# Substitutions in a nanobody against a barstar-like protein

The target was a barstar (barnase inhibitor) domain-containing protein from Intrasporangiaceae, and the sequence used may be just one domain of it.

Target sequence: MIRTIGPKVDLAGLIADAIEEGREVHVVEATETKQGTLEAFAEALDFPGWFGHNLDALADCLDHLAEHATQPWELIVDHVAALRAADDPAYTGLHLVLADLTLRHPSIHVTLLAR

The binder was a nanobody (VHH) of 114 residues.

Starting sequence: QVQLVESGGGLVQVGGSLRLSCVVSGSVSSSYNMGWYRQAPGKRREMVADIWLRDLKVYAGSVKGRFTISRDNAKKTSYLQMNNVKPEDTGVYYCRLLRGTSYWGQGTQVTVSS

This is the structural model for those sequences.
Amino acid sequence: MIRTIGPKVDLAGLIADAIEEGREVHVVEATETKQGTLEAFAEALDFPGWFGHNLDALADCLDHLAEHATQPWELIVDHVAALRAADDPAYTGLHLVLADLTLRHPSIHVTLLAR
Amino acid sequence: QVQLVESGGGLVQVGGSLRLSCVVSGSVSSSYNMGWYRQAPGKRREMVADIWLRDLKVYAGSVKGRFTISRDNAKKTSYLQMNNVKPEDTGVYYCRLLRGTSYWGQGTQVTVSS
Repeated sequence: MIRTIGPKVDLAGLIADAIEEGREVHVVEATETKQGTLEAFAEALDFPGWFGHNLDALADCLDHLAEHATQPWELIVDHVAALRAADDPAYTGLHLVLADLTLRHPSIHVTLLAR
Repeated sequence: QVQLVESGGGLVQVGGSLRLSCVVSGSVSSSYNMGWYRQAPGKRREMVADIWLRDLKVYAGSVKGRFTISRDNAKKTSYLQMNNVKPEDTGVYYCRLLRGTSYWGQGTQVTVSS
């Protein structure tokens, strides 16, 4: 499942609700650039040093983590509106990667915060 | 290698206060989530308090208004201030660090006596 919420957001409530459901919560803060956003993913999810810093590499790293996850996830990506405004093709590509992830791994929920 | 060491547990009277500390060692960014979980006998481990980027704080409903989470990024330390404790606060308190995966301390016992 992938959903978009915003611009009015209760992030603390979203985190609390996901934890109550037994989900491991990960929060990634998008930036105005594709590369800054990819770096935010790598840092939050502890990607290996050989991460290629492109959307295909992101999809591969997320897929690998999802295959080895020991509990269901809530992946929250904050500030996607900033990325969309500055680089709409990067936002569209990111959205596709995350949507495909949730189709291939139903235990992973993605919430995009449009702010 | 990430290691978490809790301290500050012990016996406390109902209505009293206690402060738990968790020191993180190893290569860890200060931007990651830290939290406190607890487990009472026969119950599942539950979130008590979490602290996220930009000091966003999340609390279990049962402790909201009584407990406060904080951290000192320079010391790589998180704190749980427990005020007005109740018998249901009894349990083992675990520090958690989230960086790609969860890292857990060994826990510290908190016992609330009447």

Numbering runs sequentially along each chain and follows no antibody scheme. The site on the target comprised a helical face (L11, A12, I15, A16, I19), a strand (E24 to E29) with W73 nearby, and a helix end leading into a loop (E43 to D46).

All structures and binding effects here were computed, not measured. Each round made substitutions in the parent sequence, meaning the best design up to that point, and was judged against it.

## Round 1: W52L

The W52L variant was a drop, predicted to bind the target much worse. In the parent, W52 in CDR2 lay against target I15, V25 and V27, a hydrophobic patch spanning helix and strand. With leucine, the model could not place the binder reliably. Leucine is also hydrophobic, so the patch probably needed the size or flat shape of a ring.

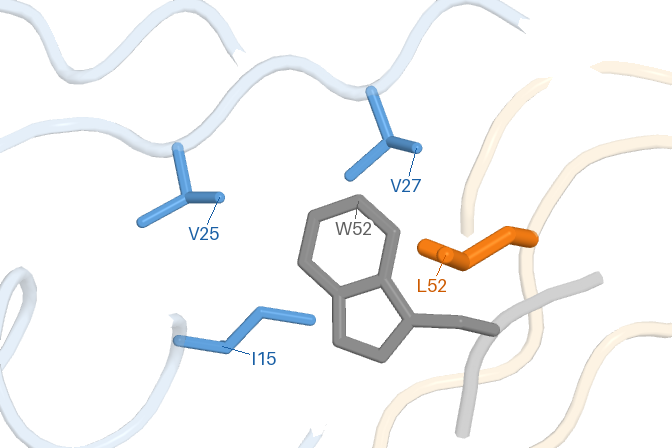
W52L beside target I15, V25 and V27, with the old side chain gray, the new one orange and target residues blue. Throughout, dashed lines are the polar contacts of just the one model drawn; a bond that most other predictions lack is treated as absent in the text.

## Round 2: K57L

When K57L was modeled, the complex with the target was essentially unaffected. Lysine and leucine at this CDR2 position both only grazed target A12, which suggests that neither contributed much. The parent sequence was retained.

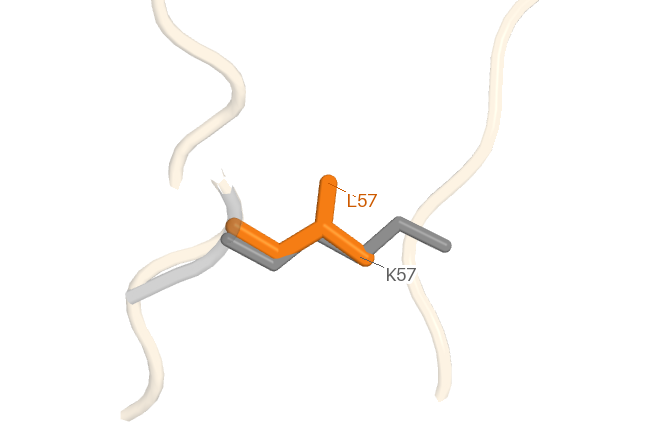
K57L, with no target residue close enough to be drawn.

## Round 3: W52Y

For this binder, W52Y was predicted to help binding. Tyrosine covered target I15, V25 and V27 just as tryptophan had. Elsewhere, binder R54 gained packing against target E29, and binder R99 gained a hydrogen bond to the backbone of target E43. The smaller ring may have preserved the coverage that leucine could not, while letting neighboring loops settle. This variant became the parent sequence.

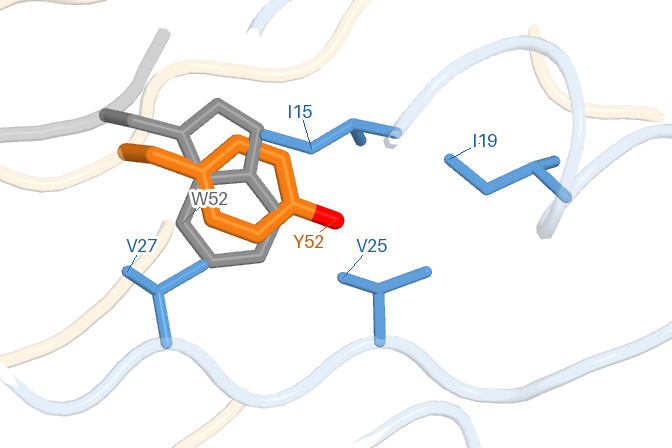
W52Y with target I15, I19, V25 and V27.

## Round 4: S31T+R54I+L98I

S31T+R54I+L98I on the target was a probable large impairment. In the parent, S31 in CDR1 touched target E43, R54 in CDR2 formed a salt bridge with target E29, and L98 in CDR3 rested on target E24 and H26. The variant had no dependable pose. Losing the charge pair was one plausible cause, but three simultaneous changes could not be separated.

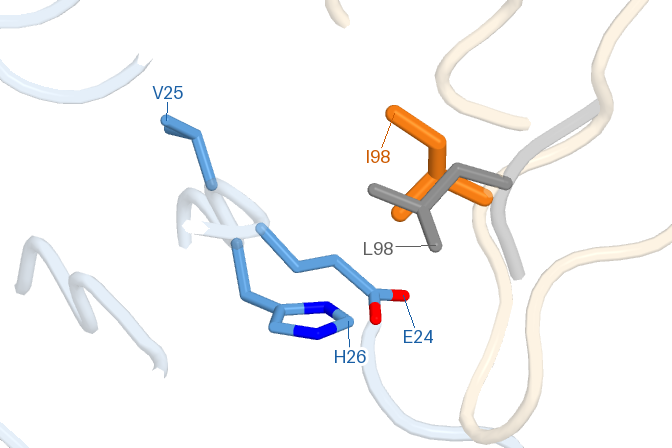
L98I with target E24, V25 and H26.

## Round 5: S31A+N33D+L98F

On this prediction, S31A+N33D+L98F would make binding much weaker. No convincing complex emerged. Alanine removed a hydroxyl beside target E43, and phenylalanine added bulk where leucine had fitted against target E24 and H26. In CDR1, N33 had only brushed target V25, and aspartate there brought negative charge toward an acidic site. Any of these could have contributed.

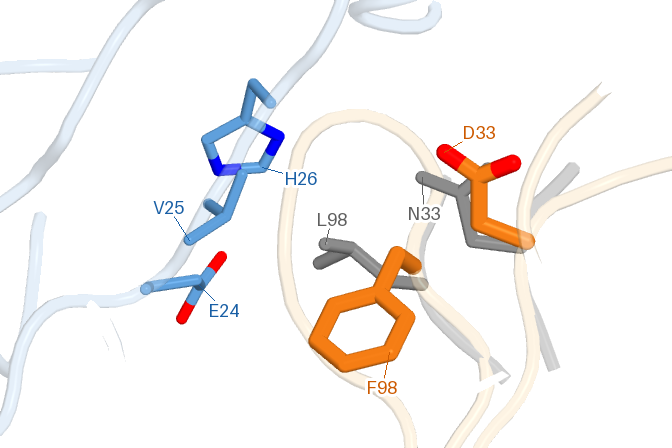
L98F and N33D with target E24, V25 and H26.

## Round 6: D50Y+Y52W+G100A

Binding-wise, the D50Y+Y52W+G100A variant was predicted to be severely impaired. In the parent, D50 in CDR2 scarcely reached target I19, while G100 in CDR3 made a backbone-to-backbone hydrogen bond with target A44. The variant's placement was uncertain. Tryptophan at 52 had supported a pose in the starting design, so suspicion fell more on the other two substitutions, or on the combination.

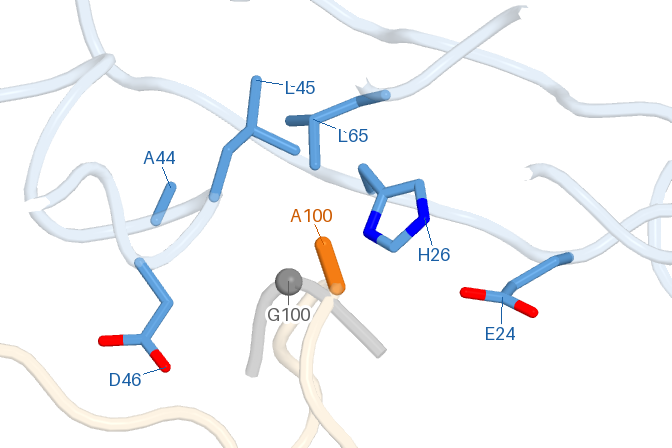
G100A with target E24, H26, A44, L45, D46 and L65.

## Round 7: R99H+G100W

The R99H+G100W variant was rejected, with far poorer predicted binding. In CDR3, R99 had formed salt bridges with target E43 and D46. Histidine, shorter and mostly neutral, kept only packing and a hydrogen bond with D46. Tryptophan reached target L65, H68 and W73 and hydrogen-bonded to the backbone of target L45.

CDR1 also gained hydrogen bonds, but binder L98 left target E24 and H26, and binder L53 left target E29. The new contacts apparently did not make up for those lost.

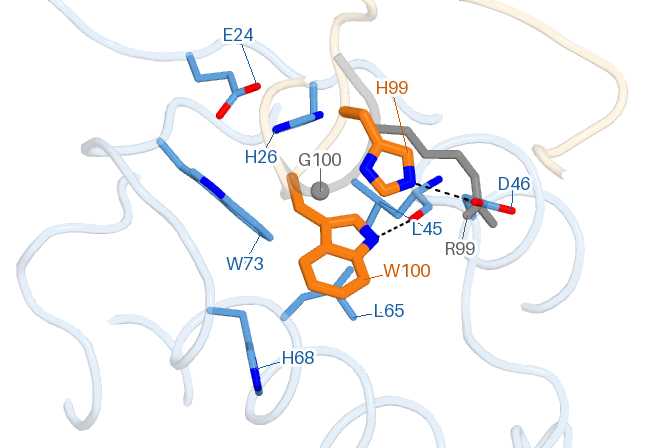
G100W and R99H, with the old binder laid onto the new pose, near target E24, H26, L45, D46, L65, H68 and W73.

## Round 8: S31K+N33Q+Y52G

When S31K+N33Q+Y52G was modeled, the complex was strongly destabilized. The binder found no reliable position. Lysine at 31 might have paired with target E43, and glutamine lengthened a marginal side chain at 33, but glycine removed the entire ring covering target I15, V25 and V27. Given round 1, that was the likeliest cause, though it was not isolated.

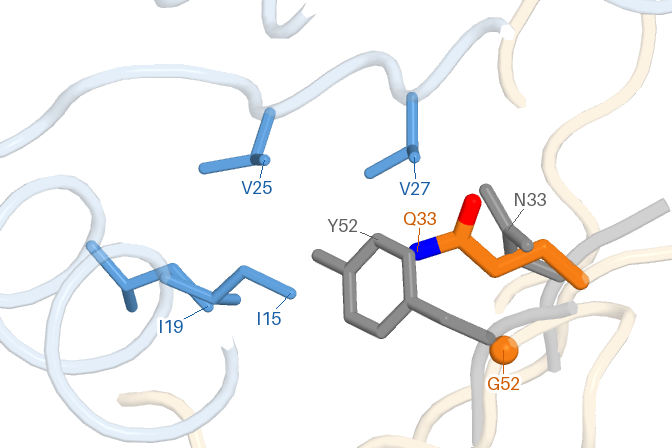
Y52G and N33Q, with the variant laid onto the parent's pose, near target I15, I19, V25 and V27.

## Round 9: G100A

For this binder, G100A was expected to hinder binding greatly. Alanine touched target L45 and L65, but the backbone hydrogen bond to target A44 disappeared. Binder L98 also lost target E24 and H26, and binder S102 lost its hydrogen bond to E24. One methyl group thus disturbed contacts along CDR3, suggesting that the loop needed glycine's small size or backbone freedom. This substitution could have sufficed to explain round 6.

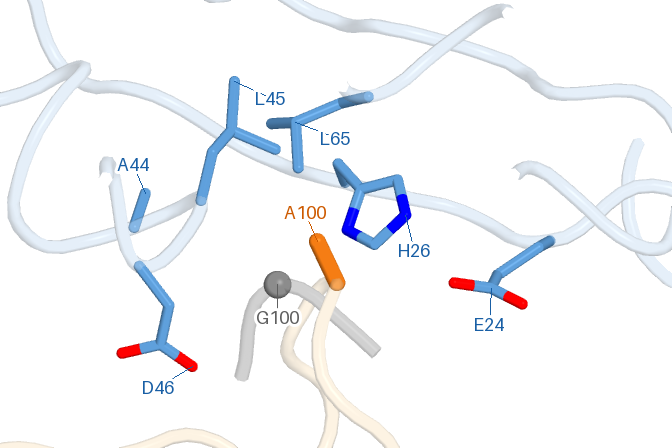
G100A among target E24, H26, A44, L45, D46 and L65.

## Round 10: R54W+V58L

R54W+V58L on the target was a likely major impairment. Tryptophan gave up the salt bridge to target E29 and hardly touched that residue. Leucine at 58, in CDR2, met the same target A12, I15 and A16 as valine. Binder L53 gained target V27, but framework M47 lost target I19. The missing charge pair and extra bulk against the helix were both possible causes.

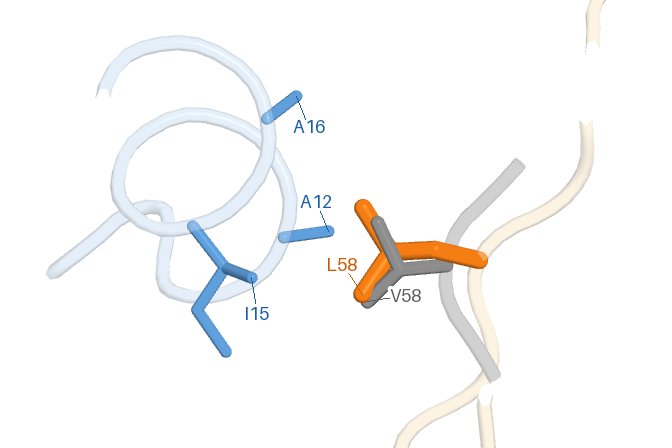
V58L with target A12, I15 and A16.

## Round 11: S31N

On this prediction, S31N would leave binding about the same. Serine had rested against target E43, whereas asparagine only skimmed target E43 and A44. The position seemed to tolerate another small polar residue, and the parent sequence stayed as it was.

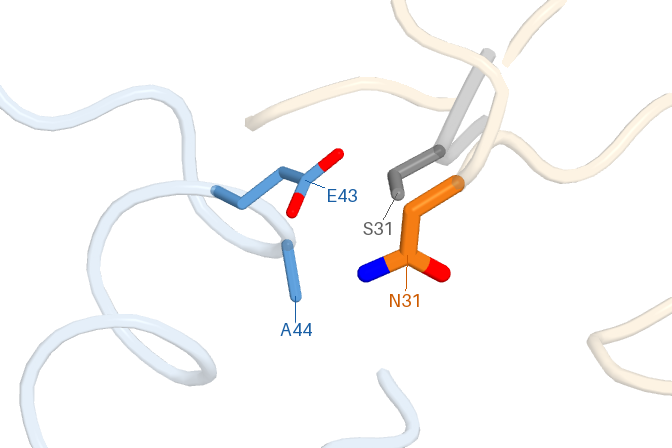
S31N with target E43 and A44.

## Round 12: S30T+N33T

In predicted binding, the S30T+N33T variant was improved. Neither CDR1 threonine made steady contact with the target, so the effect was probably indirect, perhaps through loop shape. Binder Y32 regained the packing on target E43 and A44 seen in the starting design, and binder R96 formed a salt bridge with target E24.

Binder G100 lost its hydrogen bond to target A44, so that bond alone was unlikely to explain glycine's value. Both substitutions entered the parent sequence.

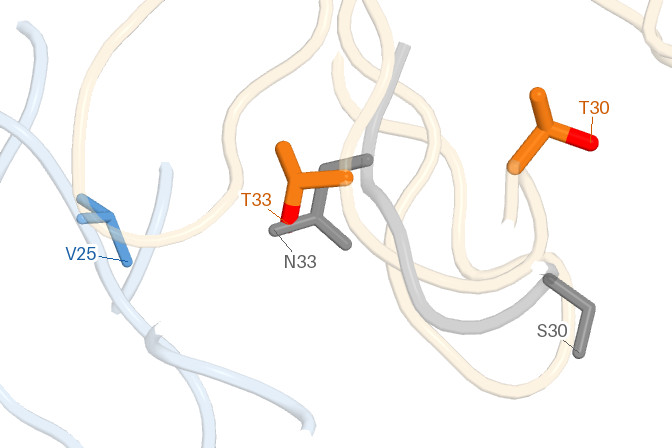
N33T and S30T with target V25.

## Round 13: Y32G+L98I+G100D

The Y32G+L98I+G100D variant was discarded, being predicted to bind far worse. It yielded no trustworthy pose. Glycine removed the CDR1 ring from target E43 and A44, and isoleucine reshaped the side chain lying on target E24 and H26. Aspartate put bulk and negative charge where G100 had sat close to target E24 and D46, plausibly adding repulsion to crowding.

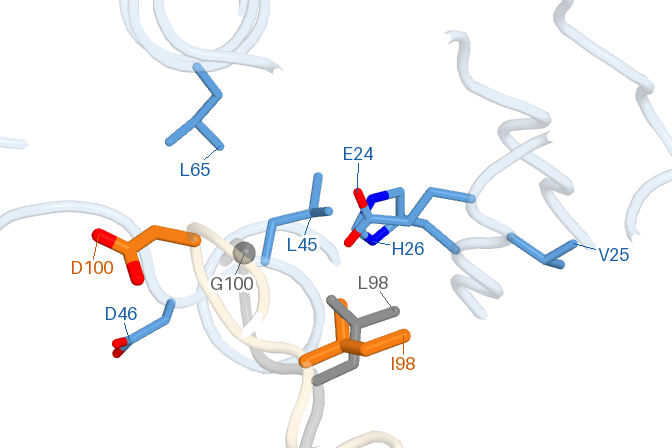
G100D and L98I with target E24, V25, H26, L45, D46 and L65.

## Round 14: L98R+R99P+G100D

When L98R+R99P+G100D was modeled, the complex was greatly destabilized. Arginine at 98 traded leucine's packing for a salt bridge with target E24 and a hydrogen bond to the backbone of target V25. Proline touched target A44, L45 and D46 but could make none of R99's polar bonds. Aspartate sat near the like charge of target D46, and binder Y32 lost its packing. One new salt bridge apparently could not offset these costs.

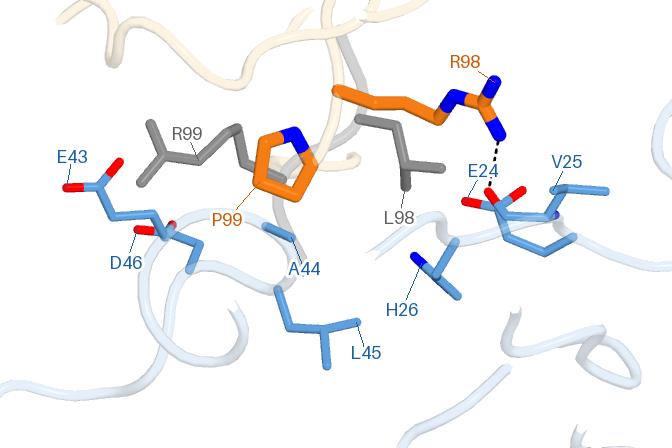
R99P and L98R with target E24, V25, H26 and E43 through D46.

## Round 15: R54I

For this binder, R54I was predicted to hinder binding severely. Isoleucine still lay against target E29 but could not form the salt bridge. Binder L53 lost E29 too, and binder Y32 lost target E43 and A44. This single substitution suggested that arginine's charge and reach helped hold the wider pose, which also fitted rounds 4 and 10.

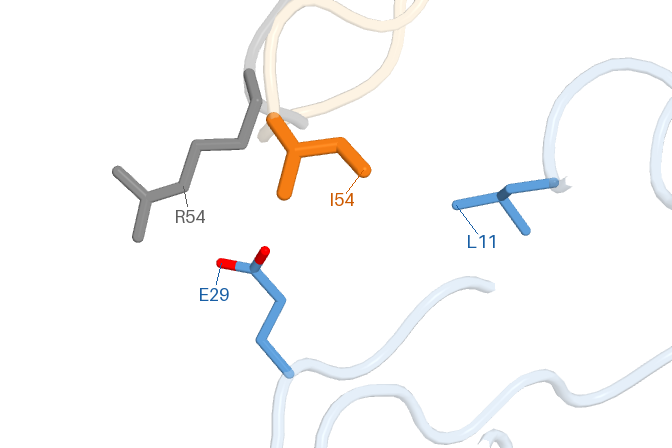
R54I with target L11 and E29.

## Round 16: M34I+R99K+S102A

M34I+R99K+S102A on the target was a probable improvement. Lysine kept arginine's salt bridge and backbone hydrogen bond with target E43, and still touched target D46 without bridging to it. Alanine at 102 in CDR3 gave up the hydrogen bond to target E24, while position 34 in CDR1 had no steady target contact before or after.

Binder S29 and S31 gained hydrogen bonds to target E43, as Y32's packing and R96's salt bridge lapsed. This exchange did not clearly explain the gain, and no substitution could be credited alone. All three joined the parent sequence.

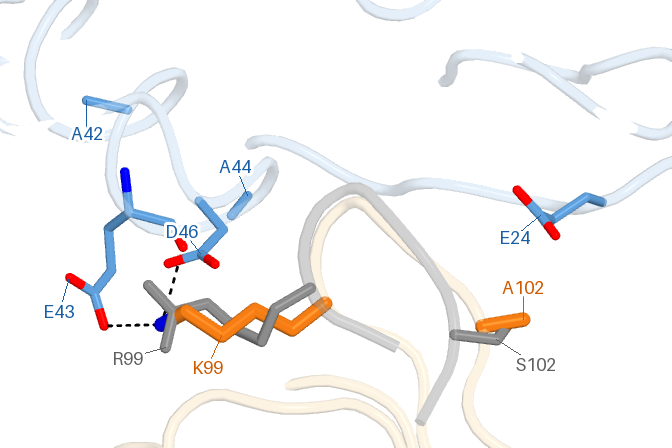
R99K and S102A with target E24, A42, E43, A44 and D46.

## Round 17: L56F+G100R

On this prediction, L56F+G100R would make binding far weaker. The model could not settle on a complex. Phenylalanine enlarged a CDR2 side chain that had fitted against target L11 and A12. Arginine suited the site's overall charge, but it occupied a position where even alanine had been costly, so crowding was a reasonable suspect.

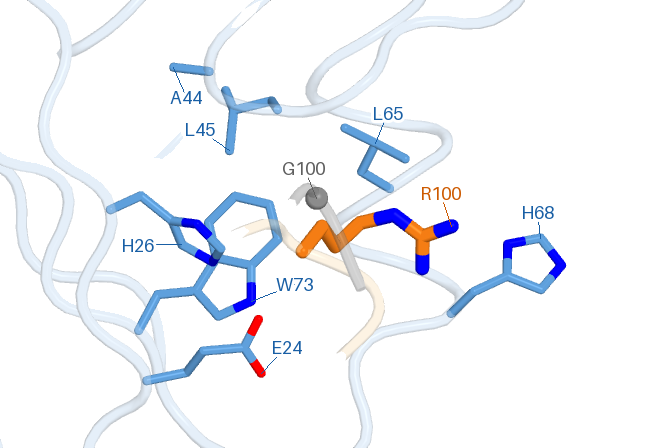
G100R with target E24, H26, A44, L45, L65, H68 and W73.

## Round 18: S31I+L53N

Binding-wise, the S31I+L53N variant was computed to be heavily impaired. Isoleucine lost serine's hydrogen bond and packing with target E43. In CDR2, L53 had covered target V27 and E29, whereas asparagine kept only V27, adding a hydrogen bond to its backbone. Binder L56 also lost target A12. Swapping polar and hydrophobic character at these positions may have mismatched either or both.

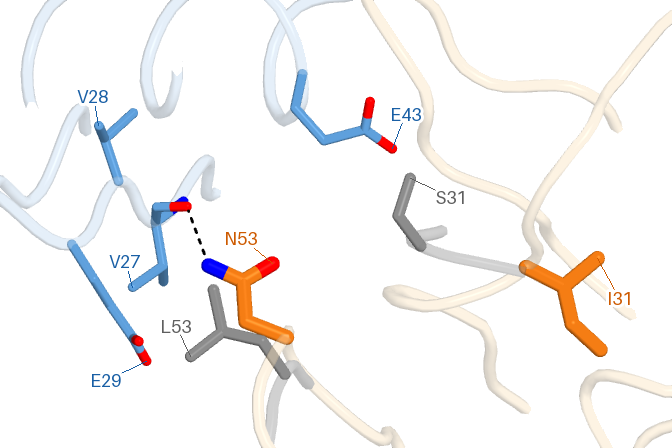
L53N and S31I with target V27, V28, E29 and E43.

## Round 19: S31N+R54F+L56Q

The S31N+R54F+L56Q variant was a drop, expected to bind much worse. Asparagine touched target E43 without serine's hydrogen bond, and glutamine set a polar group against target L11 and A12. Phenylalanine lay on target E29 with no salt bridge, and binder L53 lost that residue, although binder K99 gained packing on target E43. Since S31N had been neutral in an earlier parent and R54I very costly, R54F was the leading suspect.

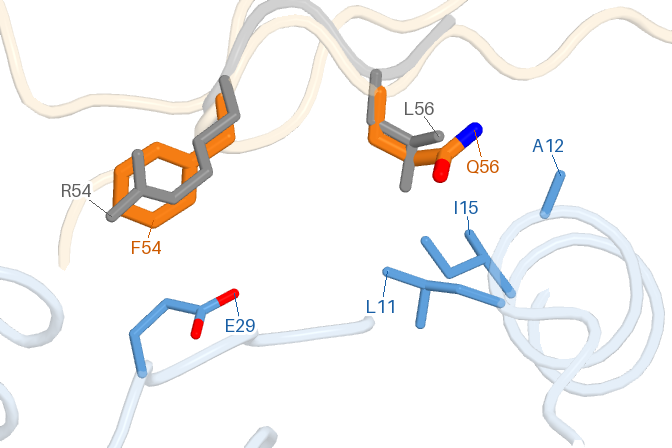
L56Q and R54F with target L11, A12, I15 and E29.

## The final design

The best design came from round 16 and carried S30T+N33T+M34I+W52Y+R99K+S102A. It was predicted to bind far better than the starting design, with a confidently modeled interface.

Final sequence: QVQLVESGGGLVQVGGSLRLSCVVSGSVSTSYTIGWYRQAPGKRREMVADIYLRDLKVYAGSVKGRFTISRDNAKKTSYLQMNNVKPEDTGVYYCRLLKGTAYWGQGTQVTVSS

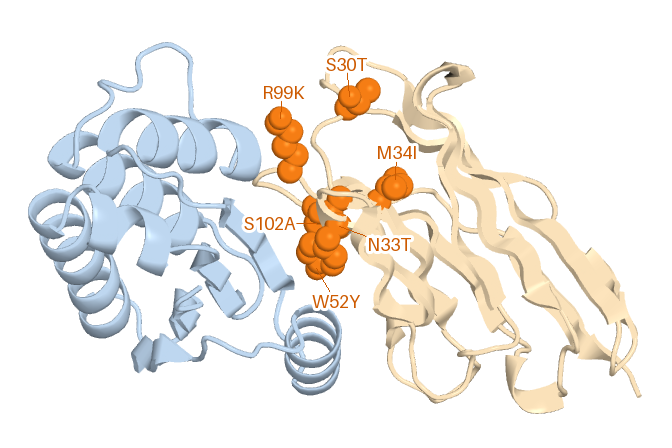
The whole final complex, with the target pale blue, the binder pale orange and side chains that differ from the start as orange spheres.

## What this target wants from a binder

The predictions favored an aromatic ring at binder position 52, over target I15, V25 and V27. Tyrosine did best, and in the final model it also hydrogen-bonded to the backbone of V25. Around it, binder M47, L56 and V58 covered the target's helical face, while binder L53 and L98 lay along the strand. These hydrophobic residues were never changed singly, so their individual requirements remained less certain.

The acidic parts of the target favored positive and small polar partners: binder R54 for target E29, and lysine or arginine at binder position 99, supported by S29 and S31, for target E43. Binder position 100 favored glycine, probably to let CDR3 sit close.

The predictions argued against removing the ring at 52, making 54 hydrophobic or adding any tested side chain at 100. They also counseled against trading existing packing and salt bridges for new contacts, since several variants gained contacts yet were predicted to bind far worse.